Design review of an antibody Fv against a Bacillota GCN5-related N-acetyltransferase

The binder covered a broad face of this Bacillota GCN5-related N-acetyltransferase, where strands bearing aromatic, aliphatic and charged side chains were bordered by loops. All structures and binding outcomes described here came from prediction, and none was measured.

Target sequence: MITRPVIRHDMTVVPPHKTRDDKYYIGFFDGDKLIAMLDLITKYPDEITAWVGLFMVDSQYQGKGIGTEIFSDIMSALKKSGFKQIELAYAKGNKQSEHFWEKNGFFKTGNEAEEPGYTAIVMGRLL

Starting design: VH: QVQLQESGPGLVKPSETLSLTCTVSGGLMKYFYWSWVRQPPGKGLEWIGYIYSTGSTNYNPSLKSRLTISVDMSKSQFSLTLSSATAADTAVYYCARDPILDPSNYLAYWGQGTLVTVSS VL: DIVMTQSPLSLPVTPGEPASISCRSSQSLLNPFGFNLLAWYLQKPGQSPQLLIYLASNRVSGVPDRFSGSGSGTDFTLKISRVEAEDVGVYYCMQYLEYPYTFGQGTRLEIK

Folding the sequences together gives this model.
Amino acid sequence: MITRPVIRHDMTVVPPHKTRDDKYYIGFFDGDKLIAMLDLITKYPDEITAWVGLFMVDSQYQGKGIGTEIFSDIMSALKKSGFKQIELAYAKGNKQSEHFWEKNGFFKTGNEAEEPGYTAIVMGRLL
Amino acid sequence: QVQLQESGPGLVKPSETLSLTCTVSGGLMKYFYWSWVRQPPGKGLEWIGYIYSTGSTNYNPSLKSRLTISVDMSKSQFSLTLSSATAADTAVYYCARDPILDPSNYLAYWGQGTLVTVSS
Amino acid sequence: DIVMTQSPLSLPVTPGEPASISCRSSQSLLNPFGFNLLAWYLQKPGQSPQLLIYLASNRVSGVPDRFSGSGSGTDFTLKISRVEAEDVGVYYCMQYLEYPYTFGQGTRLEIK
Repeated sequence: MITRPVIRHDMTVVPPHKTRDDKYYIGFFDGDKLIAMLDLITKYPDEITAWVGLFMVDSQYQGKGIGTEIFSDIMSALKKSGFKQIELAYAKGNKQSEHFWEKNGFFKTGNEAEEPGYTAIVMGRLL
Repeated sequence: QVQLQESGPGLVKPSETLSLTCTVSGGLMKYFYWSWVRQPPGKGLEWIGYIYSTGSTNYNPSLKSRLTISVDMSKSQFSLTLSSATAADTAVYYCARDPILDPSNYLAYWGQGTLVTVSS
Repeated sequence: DIVMTQSPLSLPVTPGEPASISCRSSQSLLNPFGFNLLAWYLQKPGQSPQLLIYLASNRVSGVPDRFSGSGSGTDFTLKISRVEAEDVGVYYCMQYLEYPYTFGQGTRLEIK
């Protein structure tokens, strides 16, 4: 799935992961260079929500607003597809992730989940 | 601390329905895929299937025709039924929870297990 | 279904010596992002399985560093650098790339 007009290489380079019906792996390219990756689960935790499992931006492209721009395009595409909200979790104590998602309009939902070796904090945003 | 506890009859007659419940305490039901796994005495592990809080299921094809997994969010429970039980269904049954998603869907937390014997 | 094959099935070890357990899958366990979706579990006598390693090589917090996982694609190894008495039990690999999730047959580690 191509979500930016300046990225010429499409999602066929990184095919969807098949462990669940609604799971997608999306690559974002500048020419042949993979500059960001998104692991997206649609209809999770419910039918109106999409979940971000992983979002990574190449270190060369960090701090230049690329992550915010890519994520804004993803949110627009999800809204057009009929989703009403987006959720994610990050590891408690990861201030870089916390800051990034707060900057992008996410807020803590109050849900936390215990995981082996860390606590996951759930954040959400309306689309 | 999330804890999972299996319960149900330890003895089931052949041709009858095997029925188990997993009670979840100290954690959320939402966000997770709730699995059943079984282990015949002295043998290895077999994943049975999962249920998600919305009722969506995925079943091991080897058991699919006899298998039902259900969830009761109000009781923080999910349940397993396996119809037409045979001696081959004798096993320790475990319930398990995956991590909050992505990128890994391994079985992170397990219950204590309960033995179900199918015998006349 | 992805078939997982473990070897050896029985592994007697003298305390303090290393142990190595092999797990082979019938198809690659690499996902599109290059992660190997393989986990290792230890089932101690009379207990439920406990997770040791996920993503082929990531130790769960609290698992001793004498345990290490390695491998990629179809061939995976769990190593214990110095076996201790508390390591006794049955070790299972599990693939979680595709449903149904499938386990290896188990490797019983025992002290000589």

Numbering is sequential along each chain. Binder residues are marked HC (heavy chain) or LC (light chain), and unmarked residues belong to the target. Each trial was compared with the baseline, the best design up to that point.

Trial 1 combined HC phenylalanine 32 to tryptophan with LC phenylalanine 33 to leucine, and the pair was predicted to be strongly deleterious. HC Phe32 had rested against Ala113, and LC Phe33 against Tyr25, Met37, Leu38 and Asp39. The variant had no reliable pose, and the effects of the two substitutions could not be separated.

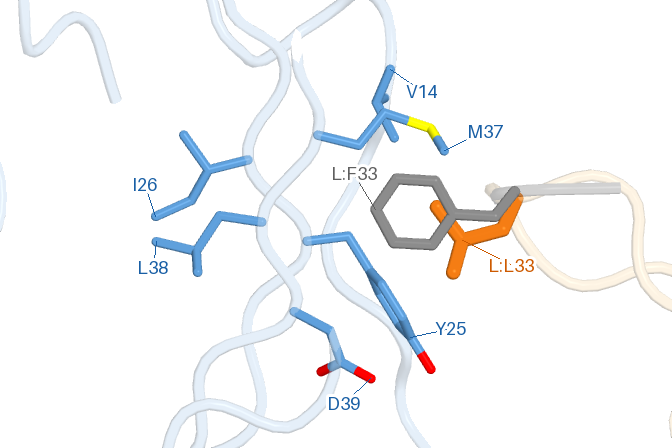
LC phenylalanine 33 to leucine, laid onto the baseline pose near Tyr25, Met37, Leu38 and Asp39, with the old side chain gray, the new one orange and target residues blue. Throughout, dashed lines are the polar contacts of just the one model drawn; some don't hold up in repeat predictions, and the text doesn't count them.

Trial 2 changed HC phenylalanine 32 to serine, which was predicted to bind far worse. A small polar side chain replaced the ring beside Ala113, and the complex could no longer be modelled with confidence. The ring may have supported its own CDR-H1 loop as well as touching the target.

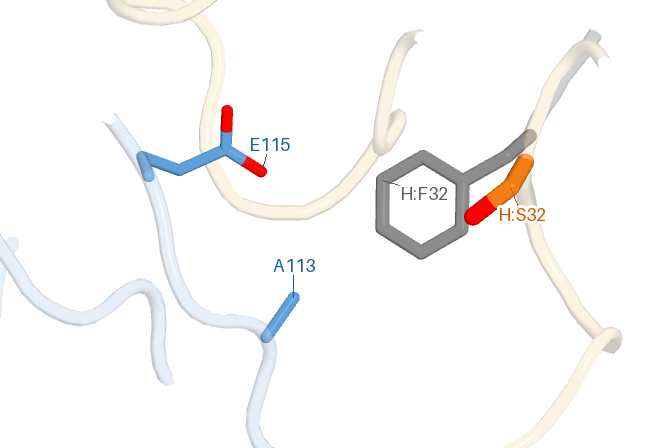
HC phenylalanine 32 to serine, laid onto the baseline pose near Ala113 and Glu115.

In trial 3, HC proline 99 to glutamate had a large negative predicted effect. The proline had only grazed Glu115, and no dependable pose emerged without it. Placing one carboxylate beside another plausibly caused repulsion.

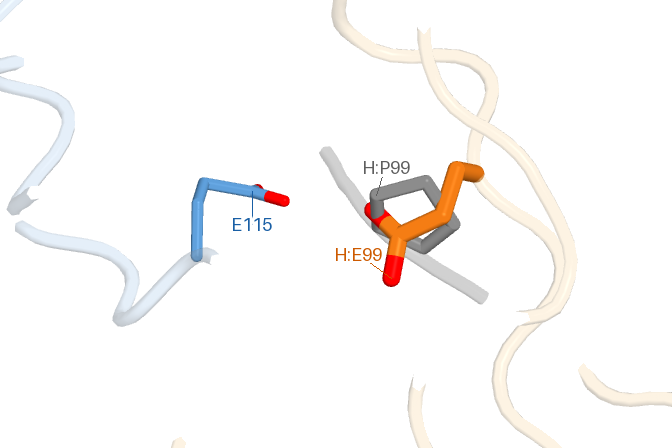
HC proline 99 to glutamate, shown with Glu115.

Trial 4, HC phenylalanine 32 to leucine, was expected to give a much weaker binder. Leucine kept the position beside Ala113 nonpolar, yet the pose was again uncertain. Taken with the serine result, this suggested that the ring's size or flat shape mattered beyond hydrophobicity.

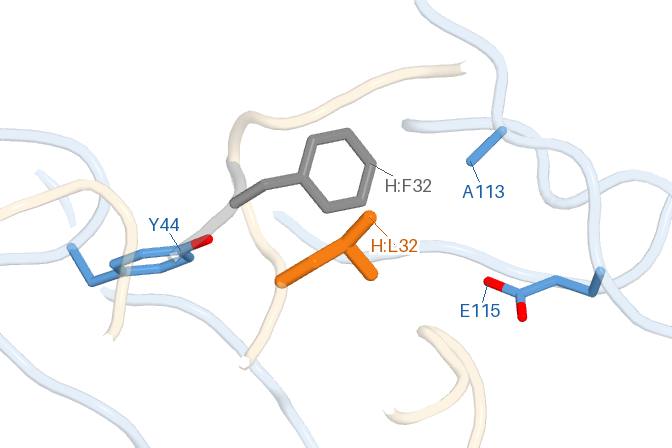
HC phenylalanine 32 to leucine, near Tyr44, Ala113 and Glu115.

For trial 5, HC leucine 28 to glutamate, the predicted effect was strongly negative. The leucine had lain against Asn111, and the variant found no convincing placement. A negative charge may have been poorly suited to a stretch that also carried Glu112, Glu114 and Glu115.

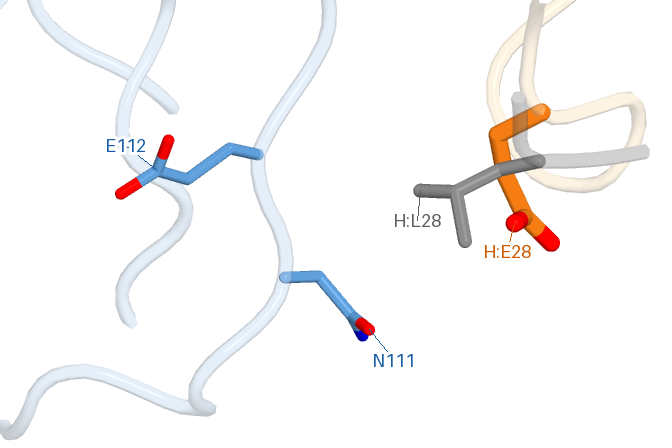
HC leucine 28 to glutamate, beside Asn111 and Glu112.

Trial 6 changed HC aspartate 102 to glutamate and was predicted to be beneficial. Both acids formed a salt bridge with Lys23, touched Gly53 and sat near the like charge of Asp39, but glutamate packed against Asp39 instead of Ile41. Elsewhere, HC Phe32 gained a backbone hydrogen bond to Tyr44 and HC Leu101 reached Tyr90, while HC Tyr52 lost its contacts with Pro45. The extra methylene may have let CDR-H3 settle better while preserving the salt bridge. This design became the baseline.

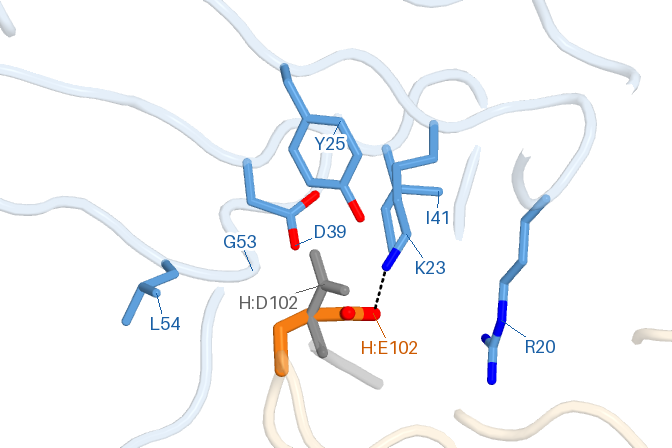
HC aspartate 102 to glutamate, among Arg20, Lys23, Asp39, Ile41 and Gly53.

Trial 7 paired HC tyrosine 52 to isoleucine with HC proline 99 to serine, and the result was predicted to bind better. Isoleucine gave up the tyrosine's hydrogen bond to Asp22 but stayed against Tyr44. Serine hydrogen-bonded to Glu115 and Tyr118, which proline had scarcely reached, and HC Lys30 gained a salt bridge with Asp46. A small neutral hydroxyl plausibly suited Glu115 where glutamate had not, although neither substitution was tested alone. Both were carried forward.

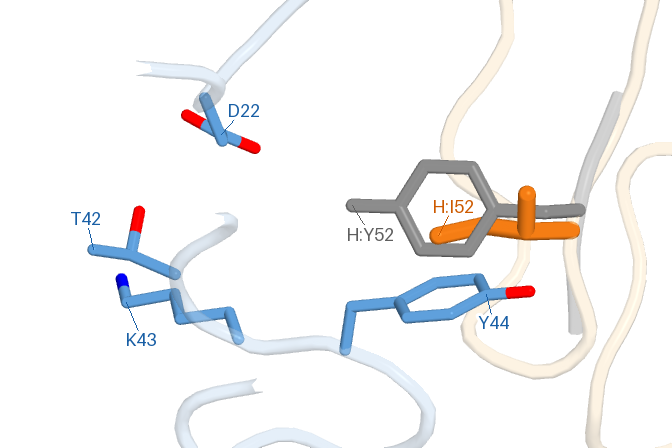
HC tyrosine 52 to isoleucine, near Asp22, Lys43 and Tyr44.

Trial 8, HC tyrosine 33 to glutamate, was predicted to be neutral. Packing against Arg20 and Tyr44 gave way to a salt bridge with Arg20, but HC Asp98 and HC Glu102 lost their own bridges to that arginine. The new acid seemed merely to displace existing partners. HC Phe32 also lost touch with Ala113, so that contact alone was unlikely to explain the earlier sensitivity of its position. The baseline stayed.

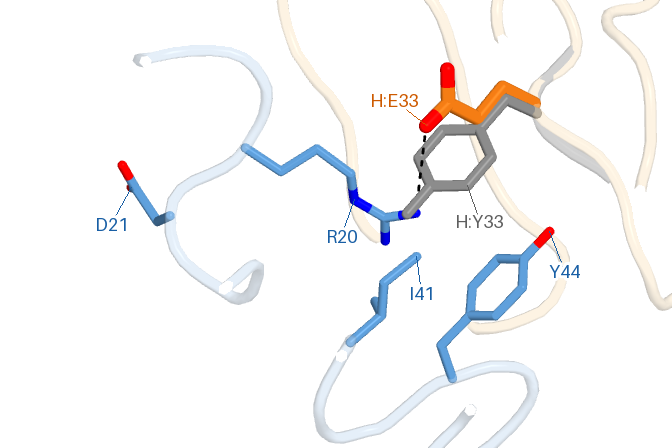
HC tyrosine 33 to glutamate, with Arg20 and Tyr44.

In trial 9, HC tyrosine 33 to aspartate came with HC leucine 101 to methionine, and predicted binding was essentially unchanged. Aspartate also paired with Arg20 while HC Asp98 lost its bridge, suggesting a similar exchange. Methionine kept the leucine's contacts with Ala89, Tyr90, Tyr118 and Ala120 but missed Ala91, and HC Ser99 lost its bond to Tyr118. Neither substitution was kept.

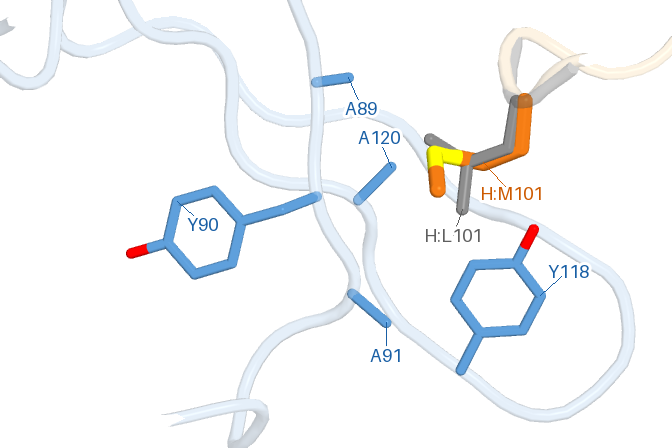
HC leucine 101 to methionine, among Ala89, Tyr90, Ala91, Tyr118 and Ala120.

With HC lysine 30 to tyrosine, trial 10 was expected to yield a stronger binder. Lysine had touched Pro45 and formed a salt bridge with Asp46, whereas tyrosine packed against both and hydrogen-bonded to Asp46. A rigid ring covering this loop may have been worth more than a flexible charge pair, even though HC Tyr31 lost its backbone bond to Tyr44 and HC Asp98 its bridge to Arg20. The tyrosine joined the baseline.

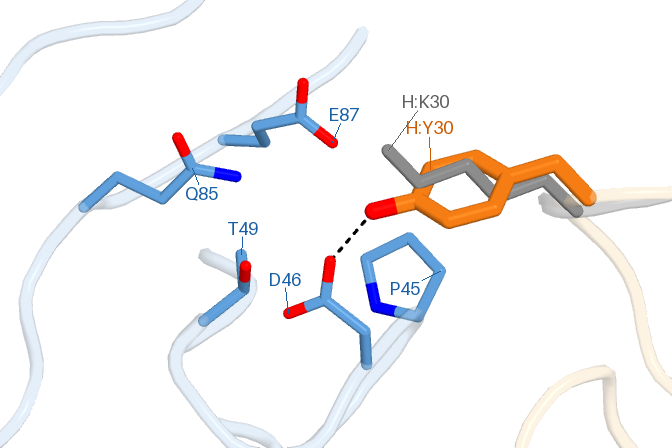
HC lysine 30 to tyrosine, near Pro45 and Asp46.

Trial 11 changed LC phenylalanine 35 to leucine, with no appreciable predicted effect. The ring had rested on Leu54, which leucine hardly reached, and HC Glu102 stopped packing against Asp39. These contacts appeared to contribute little, and the baseline was retained.

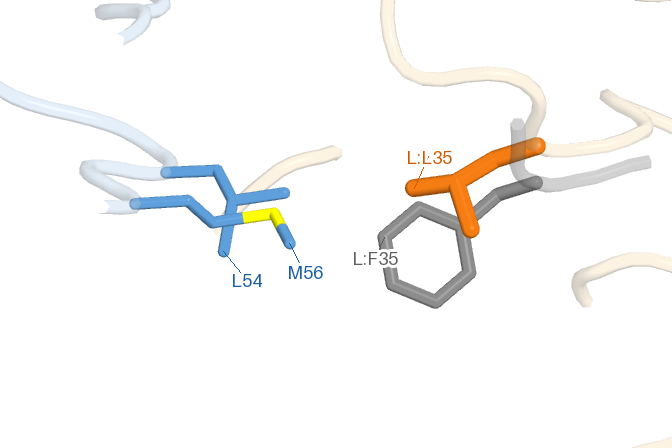
LC phenylalanine 35 to leucine, beside Leu54 and Met56.

In trial 12, LC phenylalanine 33 to asparagine was predicted to be deleterious. Asparagine still touched Tyr25, Met37 and Leu54 but lost the ring's contacts with Leu38, Asp39 and Met56, and neighboring LC Pro32 slipped off Met37. A short polar amide was probably a poor cover for this largely nonpolar patch. The substitution was dropped.

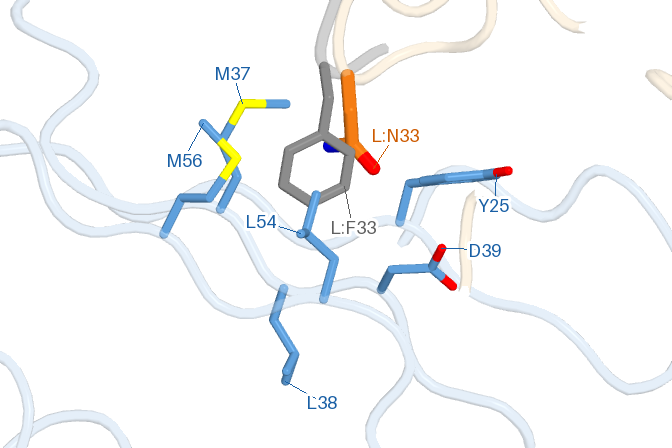
LC phenylalanine 33 to asparagine, facing Tyr25, Met37, Leu38, Asp39, Leu54 and Met56.

HC glycine 26 to asparagine, in trial 13, left predicted binding about the same. Neither residue made lasting contact with the target. HC Val2 and HC Tyr109 lost hydrogen bonds to Glu114 and Glu115, respectively, at no evident cost. The glycine remained.

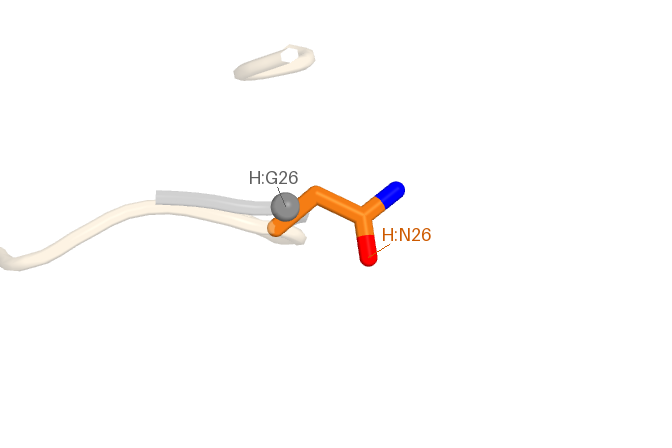
HC glycine 26 to asparagine, with no target residue close enough to draw.

Trial 14 combined HC isoleucine 52 to tyrosine with HC leucine 101 to methionine, and the predicted effect was negative. The restored tyrosine still met Tyr44 and added a hydrogen bond to the Lys43 backbone. Methionine again missed Ala91, and HC Ser99 again lost its bond to Tyr118. Methionine's presence in neutral trial 9 cast some suspicion on the tyrosine, but the backgrounds differed and neither substitution was isolated. The baseline stood.

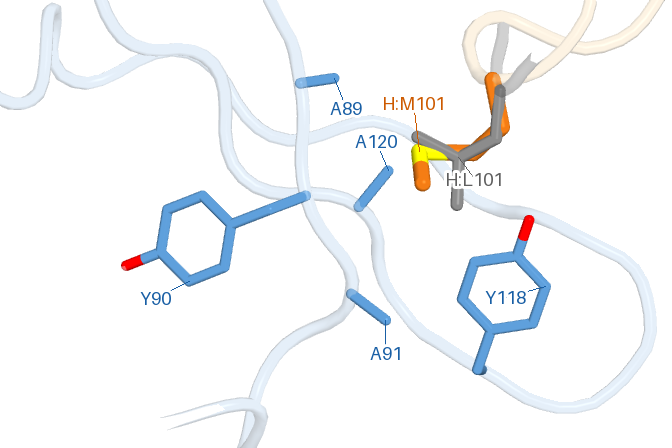
HC leucine 101 to methionine, shown with Ala89, Tyr90, Ala91, Tyr118 and Ala120.

The best design overall came from trial 10 and carried HC Tyr30, Ile52, Ser99 and Glu102, with the light chain unchanged. It was predicted to bind far better than the start, and its interface was modelled with confidence.

Final design: VH: QVQLQESGPGLVKPSETLSLTCTVSGGLMYYFYWSWVRQPPGKGLEWIGYIISTGSTNYNPSLKSRLTISVDMSKSQFSLTLSSATAADTAVYYCARDSILEPSNYLAYWGQGTLVTVSS VL: DIVMTQSPLSLPVTPGEPASISCRSSQSLLNPFGFNLLAWYLQKPGQSPQLLIYLASNRVSGVPDRFSGSGSGTDFTLKISRVEAEDVGVYYCMQYLEYPYTFGQGTRLEIK

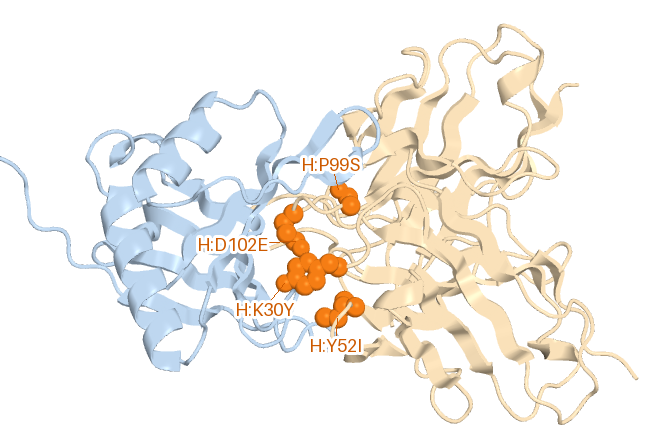
The whole final complex, with the target pale blue, the binder pale orange and side chains that differ from the start as orange spheres.

The predictions favored aromatic side chains at HC 30 over Pro45 and Asp46, at HC 32 beside Ala113, and at LC 33 on the patch around Tyr25 and Met37. They favored glutamate over aspartate at HC 102 opposite Lys23 and, as a pair, isoleucine at HC 52 against Tyr44 with serine at HC 99 bonding to Glu115 and Tyr118. HC Leu28 and HC Leu101 supplied aliphatic packing, while HC Tyr31, Arg97 and Ile100 made extensive contacts but were never varied. The changes to avoid were glutamate at HC 28 or HC 99 near the acidic stretch around Glu115, and loss of the ring at HC 32 or LC 33. Another acid aimed at Arg20 brought no predicted gain, and HC 26 and LC 35 tolerated the substitutions tried.